# Designing a nanobody against a SUI1 domain-containing protein

The target is a SUI1 domain-containing protein from Amniota: MSAIQNLHSFDPFADASKGDELLPGGAEDYIHIRIQQRNGRKTLTTVQGIADDYDKKKLVKAFKKKFACNGTVIEHPEYGEVIQLQGDQRKNICQFLIEIGLAKDDQLKVHGF

The starting nanobody, numbered sequentially like the target, is: EVQLVESGGGLVQPGGSLRLSCAASGFTSPFFITYWVRQAPGKGLEWVATIGTGASVIYYVDSVKGRFTISRDNAKKSLYLQMNSLRAEDTAVYYCARKDFDFDSDSTELVVRDYRGQGTLVTVSS

Here is the predicted structure of the unmutated complex.
Amino acid sequence: MSAIQNLHSFDPFADASKGDELLPGGAEDYIHIRIQQRNGRKTLTTVQGIADDYDKKKLVKAFKKKFACNGTVIEHPEYGEVIQLQGDQRKNICQFLIEIGLAKDDQLKVHGF
Amino acid sequence: EVQLVESGGGLVQPGGSLRLSCAASGFTSPFFITYWVRQAPGKGLEWVATIGTGASVIYYVDSVKGRFTISRDNAKKSLYLQMNSLRAEDTAVYYCARKDFDFDSDSTELVVRDYRGQGTLVTVSS
Repeated sequence: MSAIQNLHSFDPFADASKGDELLPGGAEDYIHIRIQQRNGRKTLTTVQGIADDYDKKKLVKAFKKKFACNGTVIEHPEYGEVIQLQGDQRKNICQFLIEIGLAKDDQLKVHGF
Repeated sequence: EVQLVESGGGLVQPGGSLRLSCAASGFTSPFFITYWVRQAPGKGLEWVATIGTGASVIYYVDSVKGRFTISRDNAKKSLYLQMNSLRAEDTAVYYCARKDFDFDSDSTELVVRDYRGQGTLVTVSS
């Protein structure tokens, strides 16, 4: 494999701090990642705001395999298609979405609830 | 077979513009990153710009910010680089490149496949 100069600095997944000021983004442009506790059940993580033209079912299939968890796509009356995953998958989801170039770090909002 | 074919290179004066195109064929993954790298005469490959699986996930090397625009047309399976305000130091062979993510493999690791086209020459000279 030939070496590509500045390839390490080119890695779009390694460091997102460079773009903070240039991409102020409104709240409506974010992918929201939330955690919630079901009644008497384990924690769920939800992912809201992935654009409708992406295959969310295939994405959930990849999440379930890579994170070894259950997951599904649900339809929310206000937010549209929302991904649900078993467990606290907030960090895993962020890493994966950045790794495959579906989102930048500054396009993700991670919530505690 | 998979293929990346660049076009649109040529000779242009400093301050001029060119639009490079890259036609992709044979690819089946819906999750991929495409990017441009360039090789100036006698130098190594330099990354120029990236557009991710998400069309809003765009990065540029500092030396081309504000002058170059990367874009993609998924219906035409094409990647573009609009190059404005060209400078002599932009002279290079420009390569279209692609990184595909394979979610259907049996591996628990993310399988990545890298591809690069044949290149198109851009010469910026008086």

The structures and binding effects described here may be plausible, but all are computed rather than measured.

## The CDR2 loop

Problem: What does G52Y do in the starting nanobody's CDR2?

Solution: The design ranks worse. G52 only grazes target G101, and with tyrosine there is no reliable pose, perhaps because the ring lacks room.

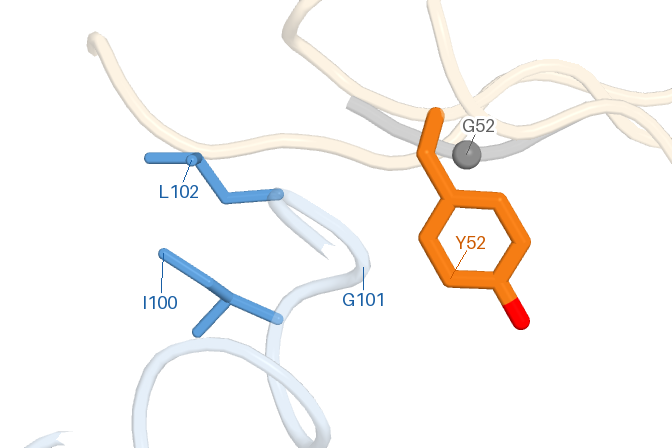
G52Y, with the old residue in gray, the new in orange, and target I100, G101 and L102 in blue. Each close-up shows one of several predicted models, with close polar atoms joined by dashes; the text goes by what most predictions agree on, which may be fewer bonds.

Problem: How does A55P, in the same loop, compare with the start?

Solution: Predicted affinity rises, making this the current lead. Like alanine, proline only brushes target Y54, but the pose shifts and binder F103 gains packing against target K58 and L59. Proline may help by restricting the loop's backbone.

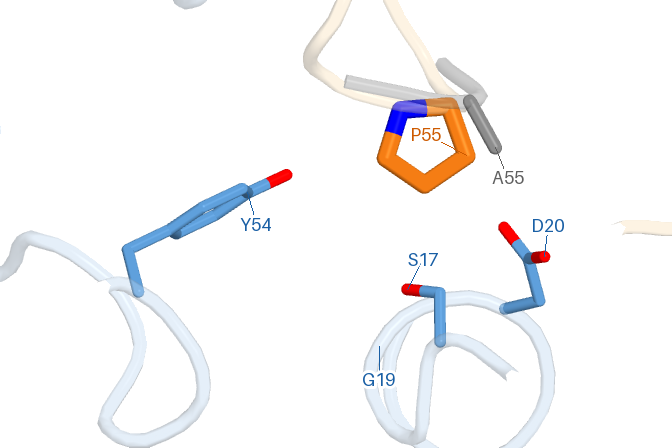
A55P near target S17, G19, D20 and Y54.

Problem: With P55 kept, what follows from T53V+G54W+V57T in CDR2?

Solution: The design ranks far lower and cannot be placed confidently. In the current lead, T53 and G54 hydrogen-bond to the backbone of target G101, which binder V57 also packs against. Tryptophan may crowd this close approach, though its effect is not isolated.

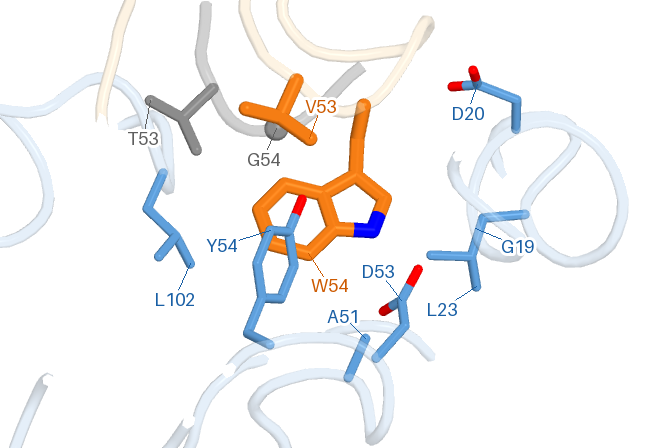
G54W and T53V with target D53, Y54 and L102.

## CDR1 and CDR3 against the target helices

Problem: How does F103H+S105D+D106E fare in CDR3?

Solution: Predicted binding is far weaker. Binder F103 packs against target K58, L59, A62, F96 and I100, whereas histidine keeps only A62. The other edited positions retain their contacts, but binder D104 loses its salt bridge to target K58. Polar histidine may suit this greasy patch poorly, though any of the edits could contribute.

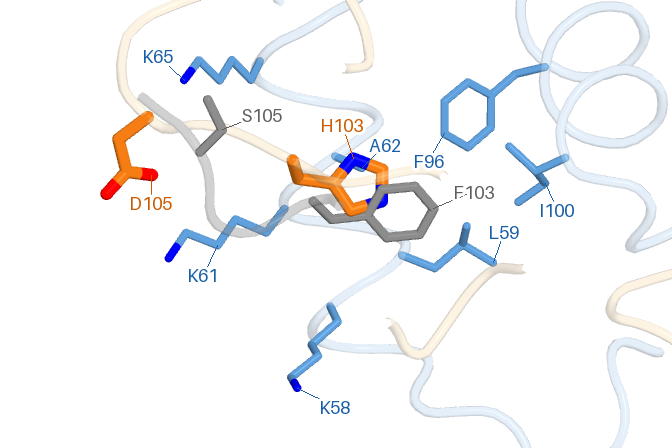
F103H and S105D with target K58, A62, K65 and F96.

Problem: What happens with F31L in CDR1?

Solution: It scores far below the current lead, with no dependable pose. Binder F31 lies against target K58, L59 and L102. Leucine is also hydrophobic, so the ring's size or flat shape probably matters.

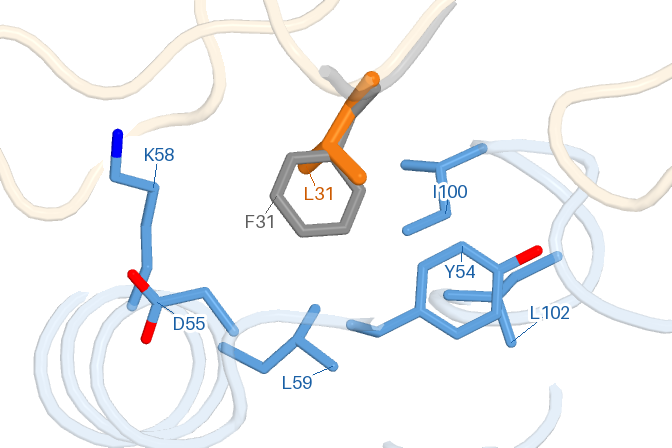
F31L among target Y54, K58, L59 and L102.

Problem: Where does the CDR3 edit S105Y rank?

Solution: Far lower. Tyrosine keeps the backbone hydrogen bond to target K65 and adds packing against target K61, but the binder shifts and its D104 loses the salt bridge to target K58. The added contact apparently cannot offset that rearrangement.

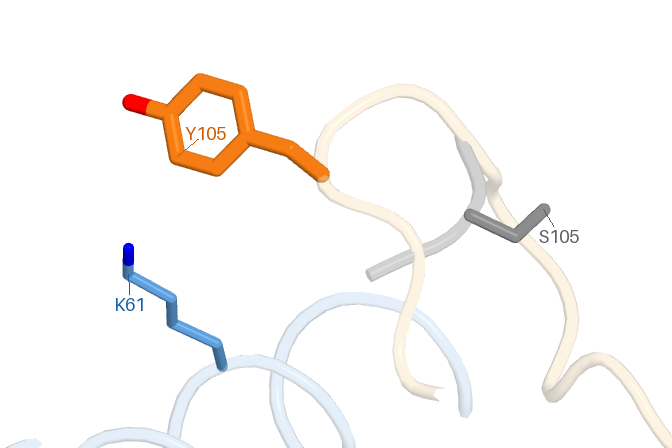
S105Y beside target K61.

Problem: What does F103H+S107I+L110W do to CDR3?

Solution: Predicted affinity falls sharply, and the pose is uncertain. In the current lead, F103 covers the hydrophobic patch, S107 makes a backbone hydrogen bond to target K65, and L110 rests on target F96 and E99. Histidine is again a suspect, without being tested alone.

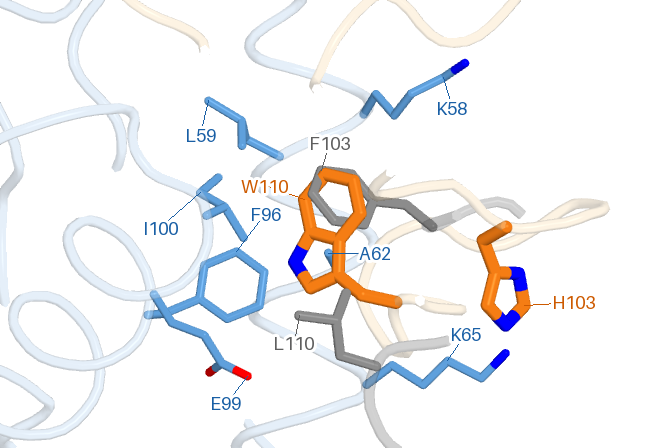
F103H and L110W with target L59, A62, F96 and E99.

Problem: Which way does T108Y, also in CDR3, move the ranking?

Solution: The design ranks lower. Threonine skims target K65 and K66, while tyrosine packs against K61 and K65. The likely cost is the shifted pose: binder F103 leaves target L59 and I100, and binder D104 loses its salt bridge.

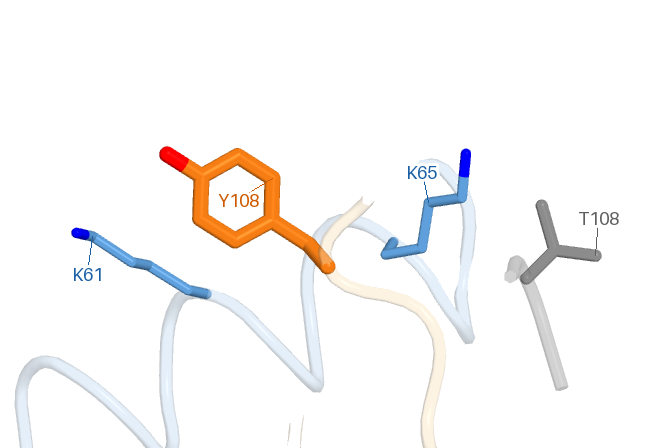
T108Y beside target K61 and K65.

Problem: What is the effect of D106W in this loop?

Solution: Predicted binding is weaker. Either residue hardly reaches target K65, so tryptophan seems to add bulk for no return. As the pose moves, binder F31 loses target L102, and binder F103 loses target K58 and L59.

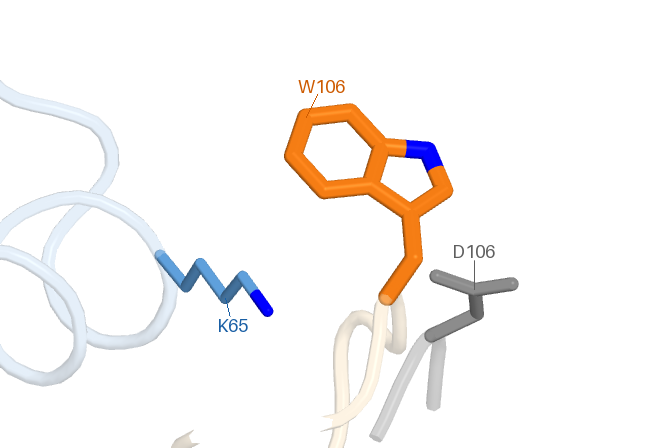
D106W near target K65.

Problem: How does CDR3 respond to F103L?

Solution: The design ranks better and becomes the current lead, carrying A55P+F103L. Leucine keeps target L59, A62 and F96 but gives up K58 and I100, where binder D104 and L110, respectively, gain packing. A smaller hydrophobic side chain may let its neighbors settle closer.

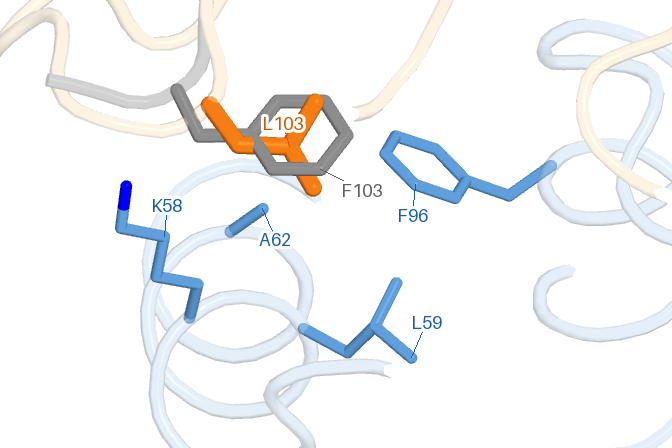
F103L with target K58, L59, A62 and F96.

## Around target residues 100 to 107, and the base of CDR3

Problem: What comes of V57N+S105G+D114E, spanning CDR2 and CDR3?

Solution: The design ranks far worse, without a trustworthy pose. Binder V57 had packed against target G101, A103 and K104, binder S105 had bonded through its backbone to target K65, and binder D114 had no stable contact. Polar asparagine could spoil the packing, or glycine could loosen CDR3.

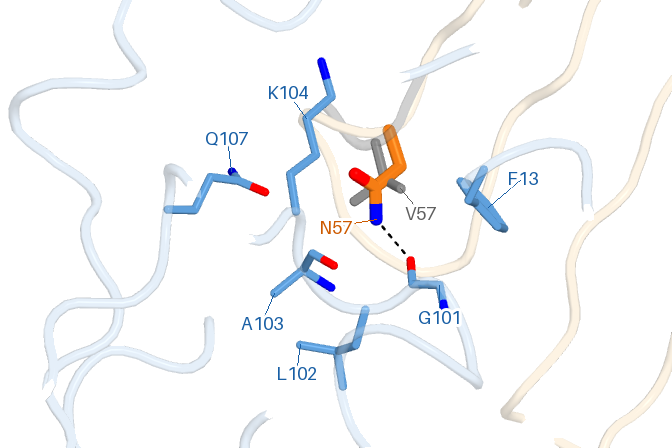
V57N with target G101, A103 and K104.

Problem: How does F101M in CDR3 compare with the current lead?

Solution: It scores below it. Both side chains pack against target I100, so the contacts do not explain the difference.

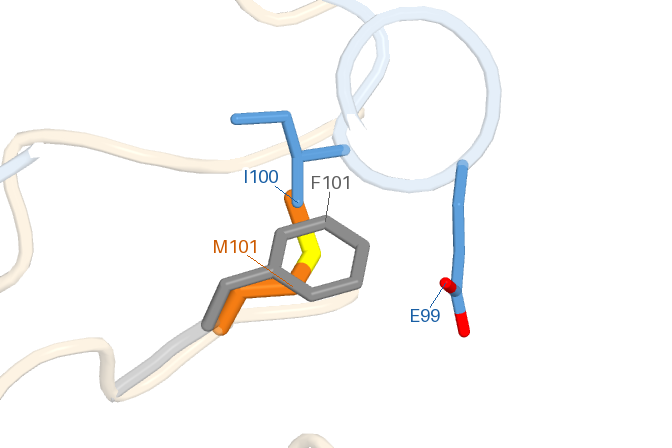
F101M beside target E99 and I100.

Problem: What does the CDR3 edit D114E do alone?

Solution: The ranking is essentially unchanged, and the edit is not kept. Neither acid contacts the target consistently. This points to V57N, S105G or both as the source of the earlier drop.

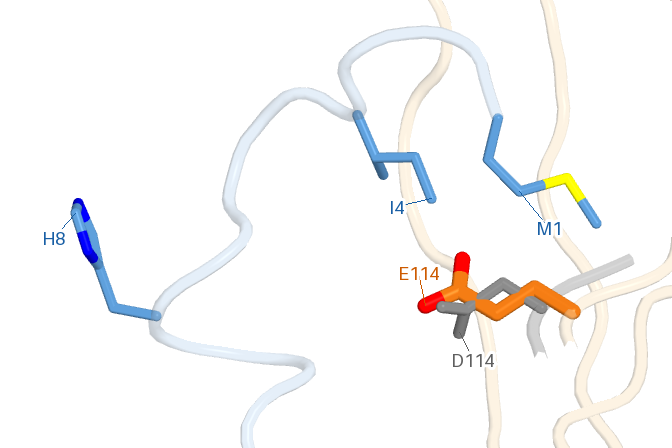
D114E with target M1, I4 and H8.

Problem: Where does G52L+K99Q+D114Y, in CDR2 and CDR3, land?

Solution: Far below the current lead, with its placement unresolved. Binder K99 and D114 had no lasting target contacts, while G52 lay just against target G101. As with G52Y, crowding is plausible, though the other edits may disturb the nanobody itself.

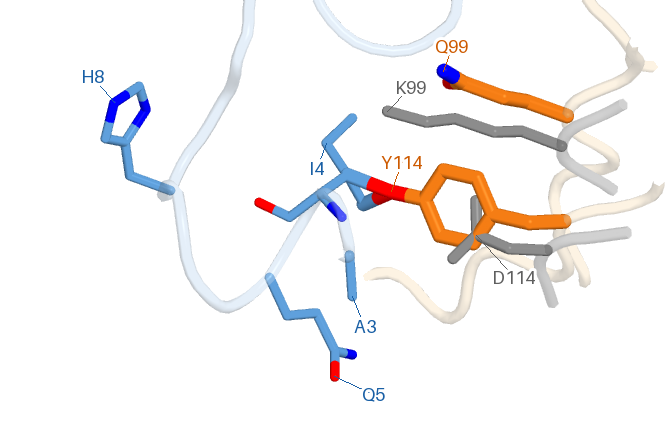
D114Y and K99Q with target A3, I4, Q5 and H8.

Problem: What results from Y35Q+S56Y+V57E across CDR1 and CDR2?

Solution: Predicted affinity falls steeply, and no convincing pose emerges. The edits replace binder S56, which hydrogen-bonds to target Q107, and put a charge where binder V57 packs. Either could be costly, and Y35Q cannot be excluded, although that tyrosine has no steady target contact.

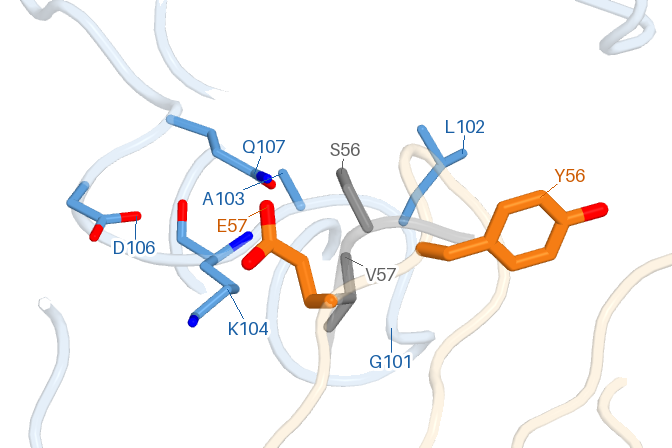
V57E and S56Y with target G101, A103, K104 and Q107.

Problem: How does Y59D+F101V+E109D fare across CDR2 and CDR3?

Solution: It ranks far lower. Aspartate loses the packing of binder Y59 against target K104, despite its complementary charge. Valine still meets target I100, and binder position 109 still only grazes target K66. The pose shifts, costing binder V57, L103 and D104 some packing, though binder T108 gains a backbone hydrogen bond to target K66. Losing either ring may contribute.

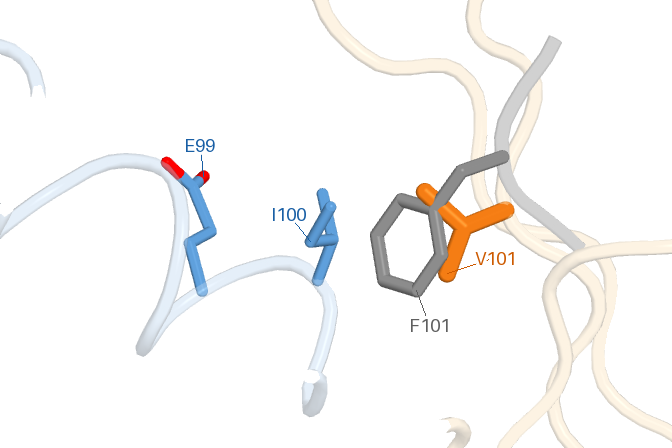
F101V beside target E99 and I100.

## CDR2 backbone contacts and the surrounding loops

Problem: What happens with G54A+T108P+D114Y in CDR2 and CDR3?

Solution: Predicted binding is stronger, and all three edits join the current lead. Alanine keeps the backbone hydrogen bond to target G101 and adds packing against target L102. Binder position 108 still only brushes target K65 and K66, and 114 still lacks a steady partner. Binder L103 and L110 lose target L59 and I100, respectively. The added methyl group or a stiffer CDR3 may help, but the credit cannot be divided.

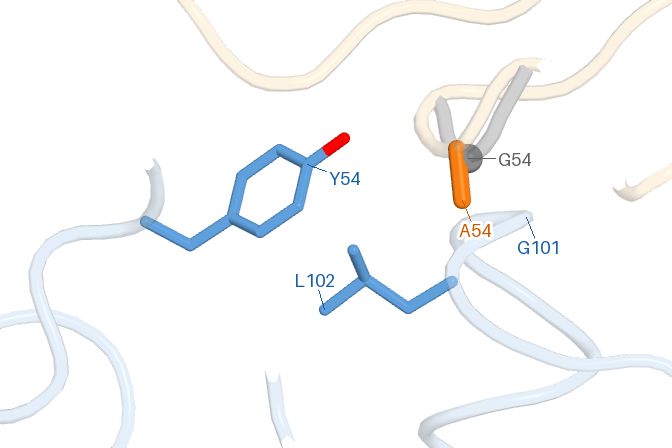
G54A with target Y54, G101 and L102.

Problem: How does I33T+T53V+V112G, with one edit per CDR, compare?

Solution: It ranks worse. Binder I33 had packed against target I100 and G101, whereas threonine scarcely reaches I100. Binder V53 keeps its backbone bonds and packs against target I100, but has no hydroxyl to bond with that residue's backbone. Binder position 112 has no steady contact either way. The swapped polarities at 33 and 53 are plausible causes.

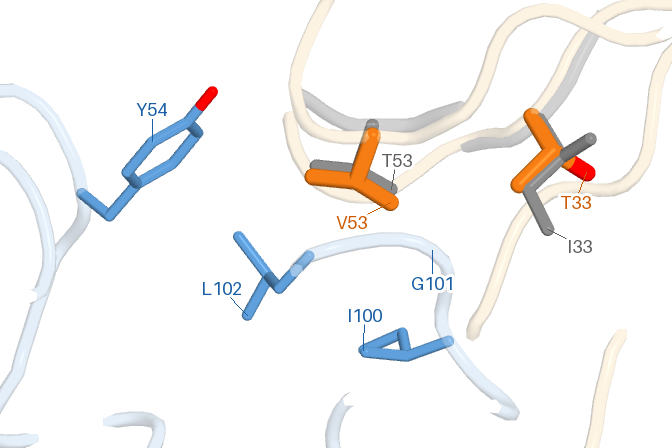
T53V and I33T with target Y54, I100, G101 and L102.

Problem: What does T53P+F101Y+D106Y do across CDR2 and CDR3?

Solution: The design scores far below the current lead and has no reliable pose. Binder T53 had hydrogen-bonded to target Y54, I100 and G101, and proline lacks both its hydroxyl and its backbone NH. That may explain the drop, though the tyrosines, replacing residues beside target I100 and K65, could share responsibility.

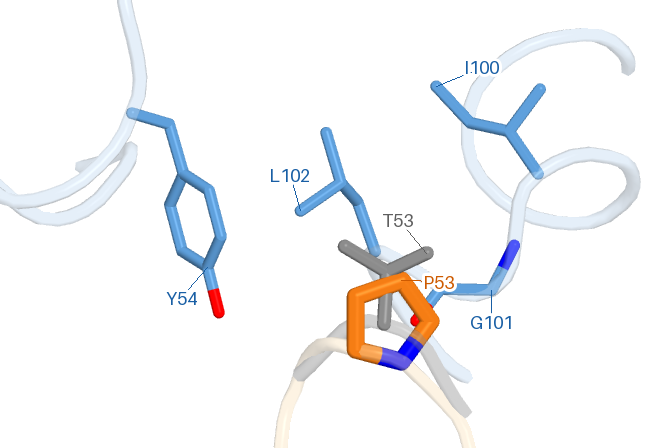
T53P with target Y54, I100, G101 and L102.

## The whole interface

The best design, A55P+F103L+G54A+T108P+D114Y, ranks far above the start and has a confidently predicted interface: EVQLVESGGGLVQPGGSLRLSCAASGFTSPFFITYWVRQAPGKGLEWVATIGTAPSVIYYVDSVKGRFTISRDNAKKSLYLQMNSLRAEDTAVYYCARKDFDLDSDSPELVVRYYRGQGTLVTVSS

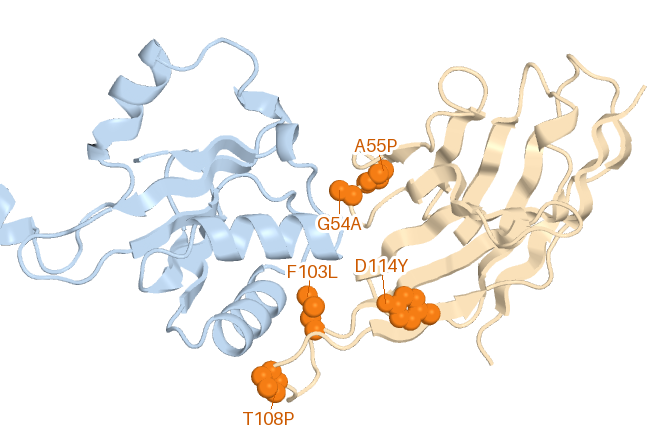
The final complex, with the target in pale blue, the binder in pale orange and side chains that differ from the start as orange spheres.

In CDR2, the predictions favor a close fit along target residues 100 to 107. That means glycine at binder position 52, threonine at 53 for hydrogen bonding, a small residue such as alanine at 54, and proline at 55. Binder S56 bonds to target Q107, while binder V57, Y59 and the I58 backbone engage target K104. The preferences at 53, 54, 56, 57 and 59 rest on combined edits.

Against the target helices, the predictions favor hydrophobic binder side chains: phenylalanine at 31 and 101 and leucine at 103, supported by I33 and L110. They also favor keeping binder D104 paired with target K58, and the binder S105 backbone bonded to target K65.

They disfavor bulk at binder positions 52 and 54 and, less certainly, polar replacements at 33, 57 and 103. Large aromatics at 105, 106 and 108 also rank lower, apparently because they shift the pose and cost contacts elsewhere.